Side-chain swaps in a minibinder for an antitoxin domain

The target is the antitoxin Xre/MbcA/ParS-like toxin-binding domain-containing protein from Sphingomonadales.

Target sequence: MIAEACGLADSLGLKTGPRSPLAIANRIKAGLPLSSLERLSKAIAPDDASFPYRFVPRATLTRRKGASEPKLTVDEGNRVAAVAKVWEFAMEIYHDEIKAREFLYRSHPMLENQRPIDVATDTGIGADLVINLLGRAAYGGGA

Starting binder sequence: SDKAIKKAAEKYLKKNPEAKEKYEKAGEEALERLLRFVKNFSEEDGYSIEVAVESFFYLLALLL

Co-folded model of the target and the binder:
Amino acid sequence: MIAEACGLADSLGLKTGPRSPLAIANRIKAGLPLSSLERLSKAIAPDDASFPYRFVPRATLTRRKGASEPKLTVDEGNRVAAVAKVWEFAMEIYHDEIKAREFLYRSHPMLENQRPIDVATDTGIGADLVINLLGRAAYGGGA
Amino acid sequence: SDKAIKKAAEKYLKKNPEAKEKYEKAGEEALERLLRFVKNFSEEDGYSIEVAVESFFYLLALLL
């Protein structure tokens, strides 16, 4: 079992079922629960009520909260999962929510002075770039 | 080159005394880490030495 996959399931609030990367991919295809977005939002931006709107328009989110089993689309789930991977990796490196948030929210020269959180939420390639940047800084140094 | 990286680091540290204090406390390995970090990003990804140096010291502060 890959540690990143287990942490990703926890970050998304997926309490039951298989936790492998493929299993998580299958959950995204079936529709991640809306609570996955809520959980991620509280972790990354506990004081920003508008953070979920990066992923789902406000009116759409309000409408879905009234459904019996509110779910994200596949595309929304993919974006949520990509950002969740960034968060889990930052937590793995820093072991501190405050430091992880500082990394995500401070403009970074290697990202053209964009904030890592913005780069990661804008595109999946951006999320991969942020993970690569942090991983090379923390583990590679010169690998 | 190593000399160019060291010069850029000295310039950055003159402007950032808190970073200088942390860098000096990190010991002899800090210079080796700086050189490898900057070379990795400048040579493989095309970042300028100055950008990579600034990023190194920002990340060092968070990792410590």
């Amino acid at each position: 079992m890959i540690a990143e996959a287990c942490g990703l399931a926890d970050s998304l609030g997926l309490k039951t079922g298989p936790r492998s990367p493929l299993a998580i991919a299958n959950r995204i295809k079936a529709g991640l629960p809306l609570s996955s977005l809520e959980r991620l939002s509280k972790a990354i931006a506990p004081d920003d009520a508008s953070f979920p709107y990066r992923f789902v328009p406000r009116a759409t989110l309000t409408r879905r909260k009234g459904a019996s089993e509110p779910k994200l689309t596949v595309d929304e789930g993919n974006r949520v999962a990509a950002v969740a991977k960034v968060w889990e990796f930052a937590m793995e490196i820093y072991h501190d929510e405050i430091k992880a948030r500082e990394f995500l929210y401070r403009s970074h020269p290697m990202l053209e002075n964009q904030r890592p959180i913005d780069v990661a939420t804008d595109t999946g390639i951006g999320a991969d770039l942020v993970i690569n940047l942090l991983g090379r800084a923390a583990y590679g140094g010169g690998a | 080159s190593d000399k160019a990286i060291k010069k850029a680091a000295e310039k950055y540290l003159k402007k950032n005394p808190e970073a200088k204090e942390k860098y000096e406390k990190a010991g002899e390995e800090a210079l080796e880490r700086l050189l490898r970090f900057v070379k990795n990003f400048s040579e493989e990804d095309g970042y300028s030495i100055e950008v990579a140096v600034e990023s190194f010291f920002y990340l060092l502060a968070l990792l410590l």

All structures and effects described here come from computation, and none has been measured by experiment.

1. The first mutant makes three binder swaps: Asn40Lys in helix 3, and Tyr58Phe and Leu59Ile in helix 4. Asn40 hydrogen-bonds to target Arg136, Tyr58 bonds to the target's Glu102 backbone and rests on Arg106 and His108, and Leu59 touches target Phe103 and Ala137. The predicted outcome is a gain of affinity, making this the incumbent, the design on which further swaps are made. Ile59 adds target His108, Leu133, Leu134 and a backbone hydrogen bond to Tyr94, while Phe58 lies on Arg106 and Pro109. Broader nonpolar packing may outweigh the lost Asp45 salt bridge to target Arg136 and the like charge that Lys40 places beside that arginine.

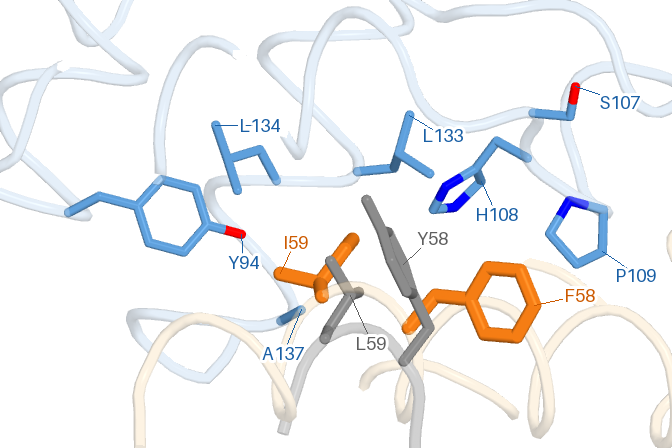
Leu59Ile and Tyr58Phe near target Tyr94, His108 and Leu133, with old side chains gray, new ones orange and target residues blue. Dashes in these pictures mark polar contacts in a single prediction; a bond that most other predictions lack is treated as absent in the text.

2. Arg33Gln and Phe37Thr in helix 3 accompany Leu60Phe in helix 4. Arg33 bonds to the target's Ala138 backbone, Phe37 covers target Met110, Leu133, Arg136 and Ala137, and Leu60 has no lasting contact. Predicted affinity goes down. Gln33 and Thr37 both bond to the target backbone, and binder Glu44 and Asp45 pair with Arg136, but Thr37 packs only against Ala137 and Phe60 finds no steady partner. The new polar contacts may not repay the loss of the ring at 37.

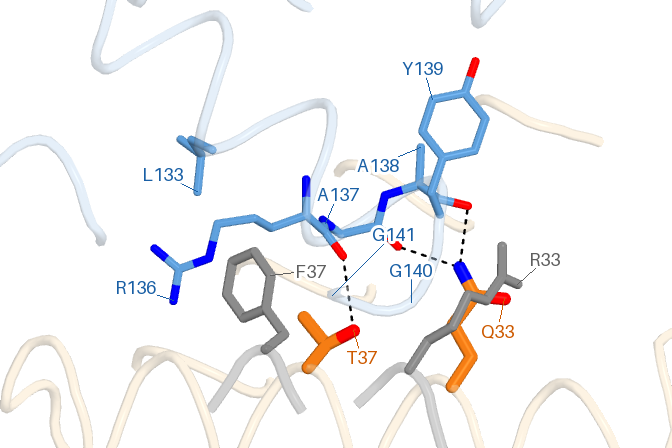
Arg33Gln and Phe37Thr beside target Leu133, Arg136, Ala137 and Ala138.

3. Val51Arg, Phe58Tyr and Ile59Phe all fall in helix 4. Val51 sits on target Pro109 and Met110, Phe58 on Arg106 and Pro109, and Ile59 among Phe103, His108 and their neighbors. Relative to the incumbent, the set is predicted to be highly detrimental to binding. No reliable complex emerges, so the cause is uncertain, though a charge at 51 and a ring at 59 could each disturb close nonpolar packing.

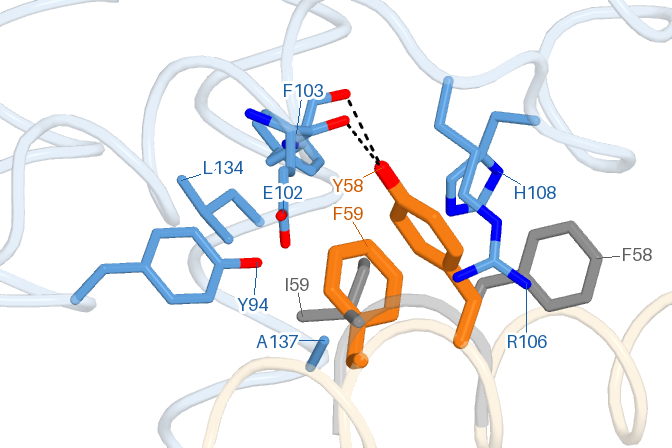
Ile59Phe and Phe58Tyr with target Tyr94, Phe103, Arg106 and His108.

4. This mutant combines Phe41Leu in helix 3 with Glu54Ser, Phe56Trp and Ile59Val in helix 4. Phe41 touches target Met110, Leu133 and Arg136, Glu54 touches Pro109, Phe56 touches Ala137, and Ile59 reaches Phe103 and Leu134. The prediction is a large loss of affinity. The binder cannot be placed with confidence, perhaps because three contacting side chains shrink while a fourth grows.

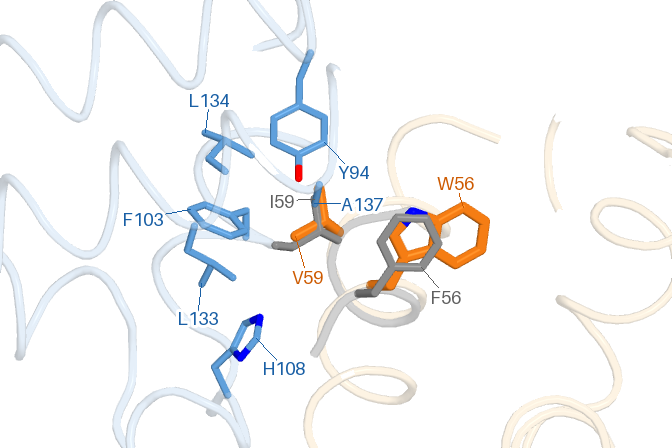
Ile59Val and Phe56Trp near target Phe103, Leu133 and Ala137.

5. Phe37Ile comes with Leu62Ile and Leu63Met at the end of helix 4. Phe37 lies against target Met110 and Ala137, Leu62 against Tyr94, Glu102 and Phe103, and Leu63 against Tyr94 and Ala138. Computed affinity falls sharply, and the binding mode is unresolved. All three replacements are hydrophobic, which suggests that shape matters too.

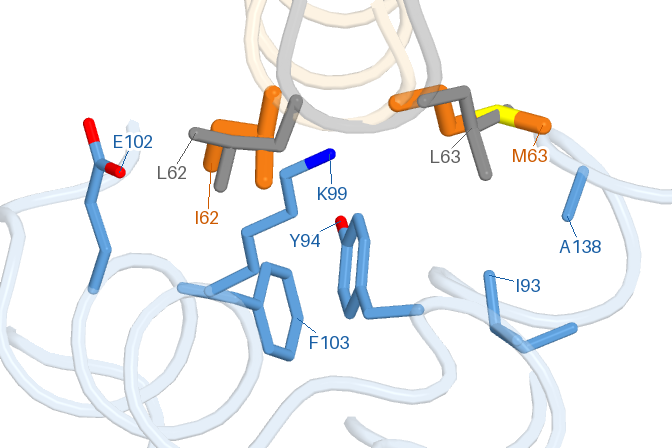
Leu62Ile and Leu63Met beside target Ile93, Tyr94 and Phe103.

6. The swaps are Lys40Met, Tyr47Phe in the loop before helix 4, Glu54Arg and Leu62Thr. The old residues touch, respectively, target Arg136, Met110, Pro109 and the patch around Tyr94 and Phe103. The combination is expected to be much worse for binding than the incumbent, and it yields no dependable model. Small, polar threonine may cover the aromatic patch poorly, but its effect cannot be separated from the others.

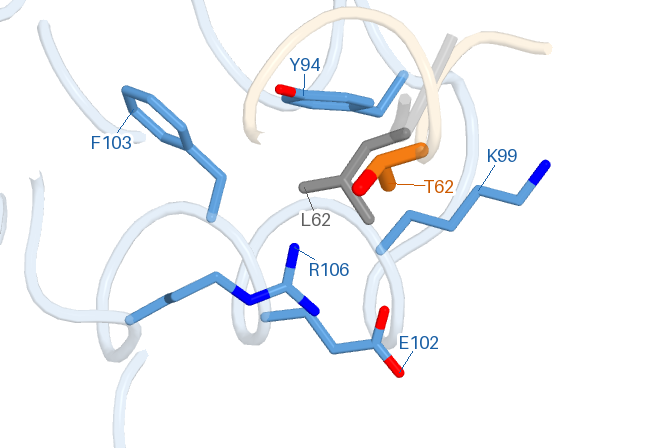
Leu62Thr with target Tyr94, Glu102 and Phe103.

7. Phe37Tyr, Glu54Tyr and Ile59Tyr introduce three phenolic rings. Phe37 rests on target Met110 and Leu133, Glu54 on Pro109, and Ile59 on Phe103 and Leu134, among others. A large loss of affinity is predicted, with no trustworthy docking. Tyrosine brings bulk and a hydroxyl that needs water or a partner, which the largely nonpolar site around 59 may not accommodate.

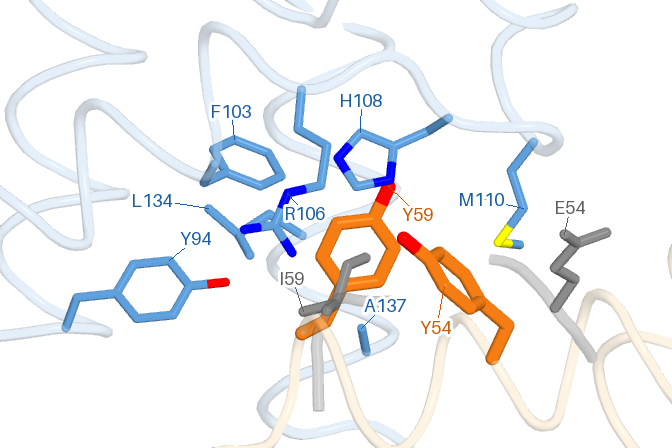
Ile59Tyr and Glu54Tyr near target Phe103, Arg106 and His108.

8. Phe37Val and Phe41Glu replace two helix 3 rings that share target Met110, Leu133 and Arg136, while Glu54Gln alters the contact with Pro109. Modelled affinity drops steeply, and the binder's position is uncertain. Although glutamate could in principle pair with Arg136, removing both rings probably leaves the methionine and leucine poorly covered.

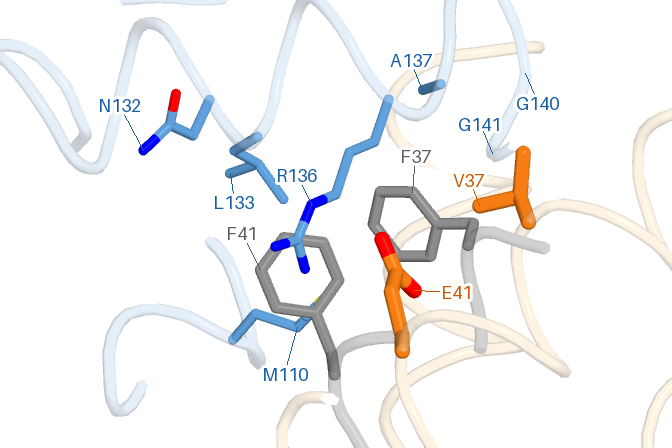
Phe37Val and Phe41Glu beside target Met110, Leu133 and Arg136.

9. Phe37Thr is joined by Ala52Tyr and Phe56Leu in helix 4. Phe37 spans target Met110, Leu133, Arg136 and Ala137, Ala52 only grazes Met110, and Phe56 touches Ala137. The set is predicted to benefit binding and becomes the incumbent. Thr37 makes little contact, but Tyr52 and Leu56 both pack against Met110. Binder Glu44 gains a salt bridge to target Arg136, and Lys40 leaves that arginine for the Gly140 backbone. Since Thr37 also appears in mutant 2, its effect seems to depend on context: here helix 4 may take over the covering of Met110.

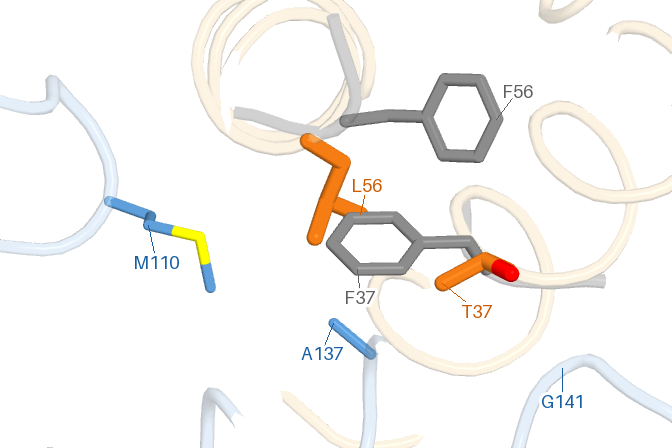
Phe37Thr and Phe56Leu with target Met110, Ala137 and Gly141, the old binder superimposed on the new pose.

10. Arg36Asn and Glu44Arg in helix 3 accompany Glu54Phe. Arg36 bonds to the target's Gly141 backbone, Glu44 pairs with Arg136, and Glu54 touches Pro109. The predicted outcome is a large loss of affinity, without a credible complex. Reversing the charge at 44 plausibly turns attraction to Arg136 into repulsion.

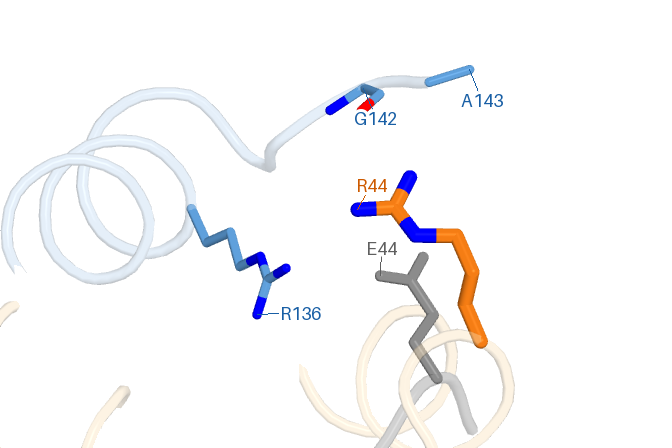
Glu44Arg near target Arg136, Gly142 and Ala143.

11. Arg36Lys is combined with Phe58Tyr and Ile59Phe. Arg36 bonds to target Gly141, Phe58 touches Glu102, Arg106 and His108, and Ile59 packs against Phe103 and His108. Computed affinity is far down. Lys36 only brushes Gly141, Tyr58 loses Glu102, and Phe59 loses His108 while keeping Phe103 and the backbone bond to Tyr94. As with mutant 3, a ring may fit poorly at 59, though these modest contact changes do not fully explain so large a drop.

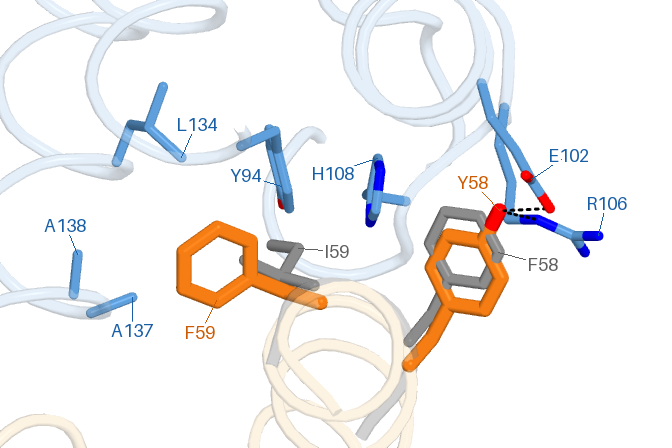
Ile59Phe and Phe58Tyr among target Tyr94, Glu102, Arg106 and His108.

12. Ala4Glu in helix 1 joins Thr37Phe and Phe41Arg. Ala4 has no regular target contact, Thr37 skims target Ala137 and Gly141, and Phe41 packs against Met110, Arg136 and Ala137. The swaps are predicted to harm binding severely, and no convincing arrangement is found. Arg41 would put a positive charge next to Arg136, and the restored ring at 37 might crowd the repacked interface.

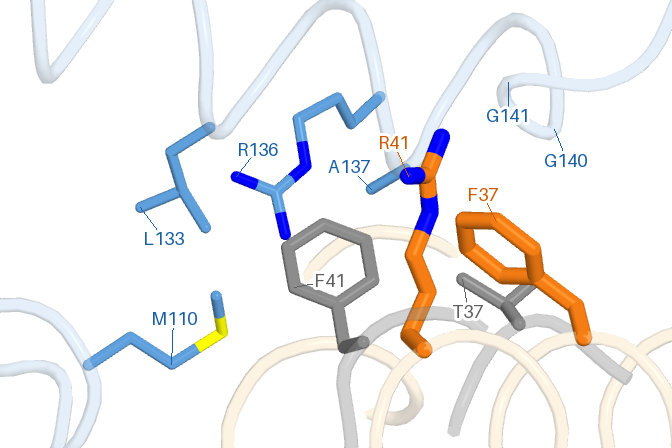
Phe41Arg and Thr37Phe beside target Met110, Leu133 and Arg136.

13. This mutant carries Lys14Glu in helix 1, Glu28Pro and Arg33Gln in helix 3, and Tyr47Gly in the loop. Lys14 and Glu28 make no steady target contact, Arg33 bonds to the target's Ala138 backbone, and Tyr47 bonds to Glu112. A gain of affinity is predicted, and the mutant becomes the incumbent. Gln33 only grazes target Ala137 and Gly141, and the other new residues have no lasting partners. The contacts do not explain the gain, which might reflect the binder's fold or overall charge.

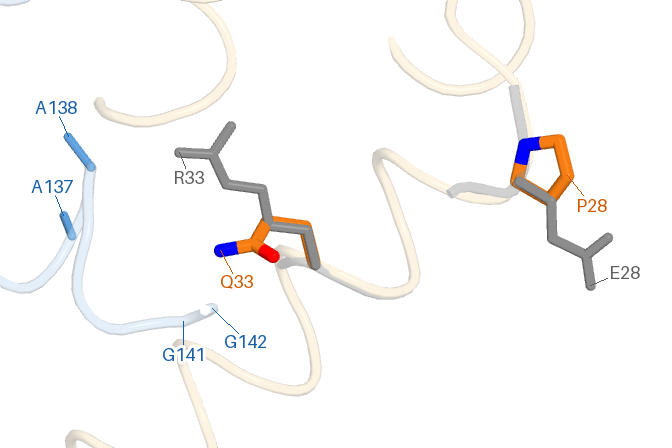
Arg33Gln and Glu28Pro with target Ala137, Ala138 and Gly141.

14. The swaps are Gln33Glu, Asp45Asn and Tyr52Leu. Gln33 lightly touches target Ala137 and Gly141, Asp45 forms a salt bridge with Arg136, and Tyr52 packs against Met110. Modelled affinity goes down. Glu33 loses contact, Asn45 keeps only a neutral hydrogen bond to Arg136, and Leu52 scarcely reaches Met110. Weaker charge pairing and thinner packing probably outweigh a new contact between binder Ile59 and target Leu133.

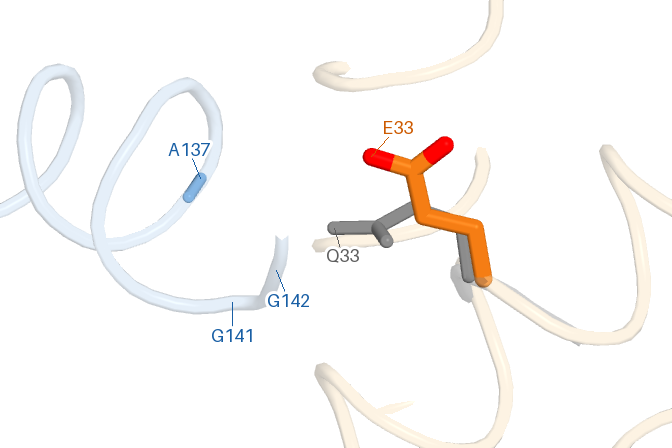
Gln33Glu near target Ala137, Gly141 and Gly142.

15. Phe41Leu comes with Glu54His and Ile59Leu. Phe41 covers target Met110, Leu133, Arg136 and Ala137, Glu54 touches Pro109, and Ile59 lies against Phe103 and His108. The mutant is expected to bind far more weakly than the incumbent, and its placement is unreliable. Leu59 is compatible with the starting complex, so suspicion leans toward the lost ring at 41 or the lost acid at 54.

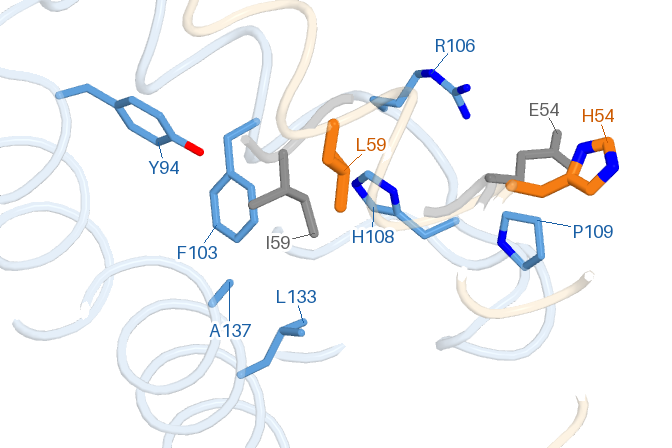
Ile59Leu and Glu54His near target Phe103, His108 and Pro109, the mutant superimposed on the earlier design's pose.

16. Ala19Ile in helix 2 and Ser42Val in helix 3 accompany Leu60Phe. Only Leu60 has a steady target contact, with Ala137. The predicted outcome is a gain of affinity, and this mutant takes over as incumbent. Phe60 just brushes target Ala137 and Ala138, while Ile19 and Val42 have no persistent partners there. Binder Lys40, Phe41 and Glu54 lose their respective contacts with Gly140, Ala137 and Pro109. The interface offers no clear explanation, though the larger nonpolar residues may improve the binder's own packing.

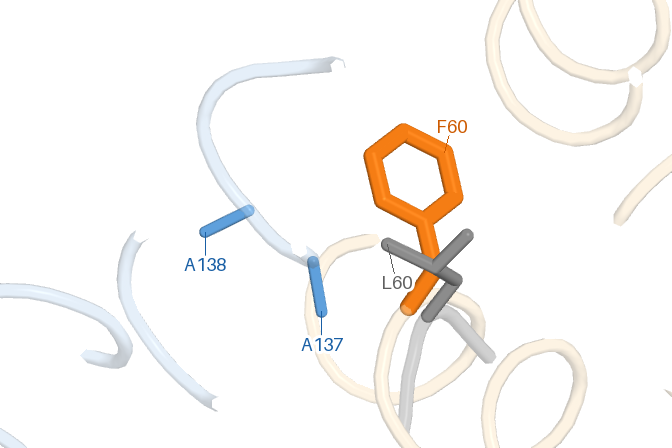
Leu60Phe beside target Ala137 and Ala138.

Mutant 16 is the best design overall and carries the swaps of mutants 1, 9, 13 and 16. Its interface is modelled with confidence, and it is predicted to bind far better than the starting design.

Final binder sequence: SDKAIKKAAEKYLEKNPEIKEKYEKAGPEALEQLLRTVKKFVEEDGGSIEVYVESLFFIFALLL

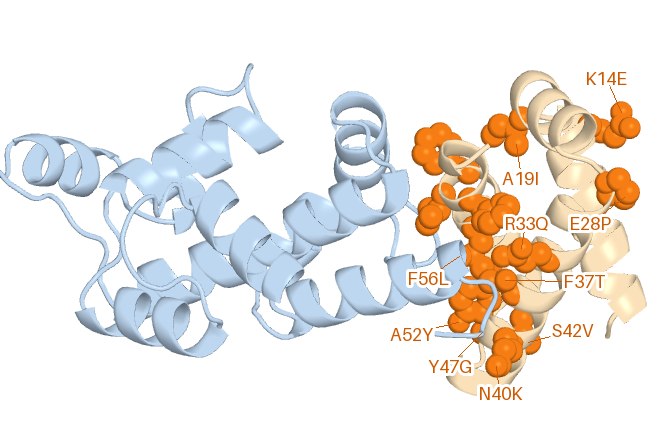
The whole final complex, with the target pale blue, the binder pale orange and side chains that differ from the start as orange spheres.

The predictions favor a binder that surrounds target Met110 with nonpolar surface, here from Phe41, Val51, Tyr52 and Leu56, while Ser55 hydrogen-bonds to the methionine's backbone. Further along helix 4, they favor an aromatic ring at 58 against target Arg106 and His108, isoleucine at 59 against Phe103 and His108, and leucines at 62 and 63 around Tyr94. Target Arg136 is best met by acids at binder positions 44 and 45.

The predictions disfavor replacing Phe41, putting a ring at 59, placing beta-branched residues at 62, and reversing or removing the charges that face Arg136. Every mutant that replaces Glu54 also fares much worse, although its final contacts do not show why. Because swaps always come in groups, these preferences are inferences, and none is established for a single residue.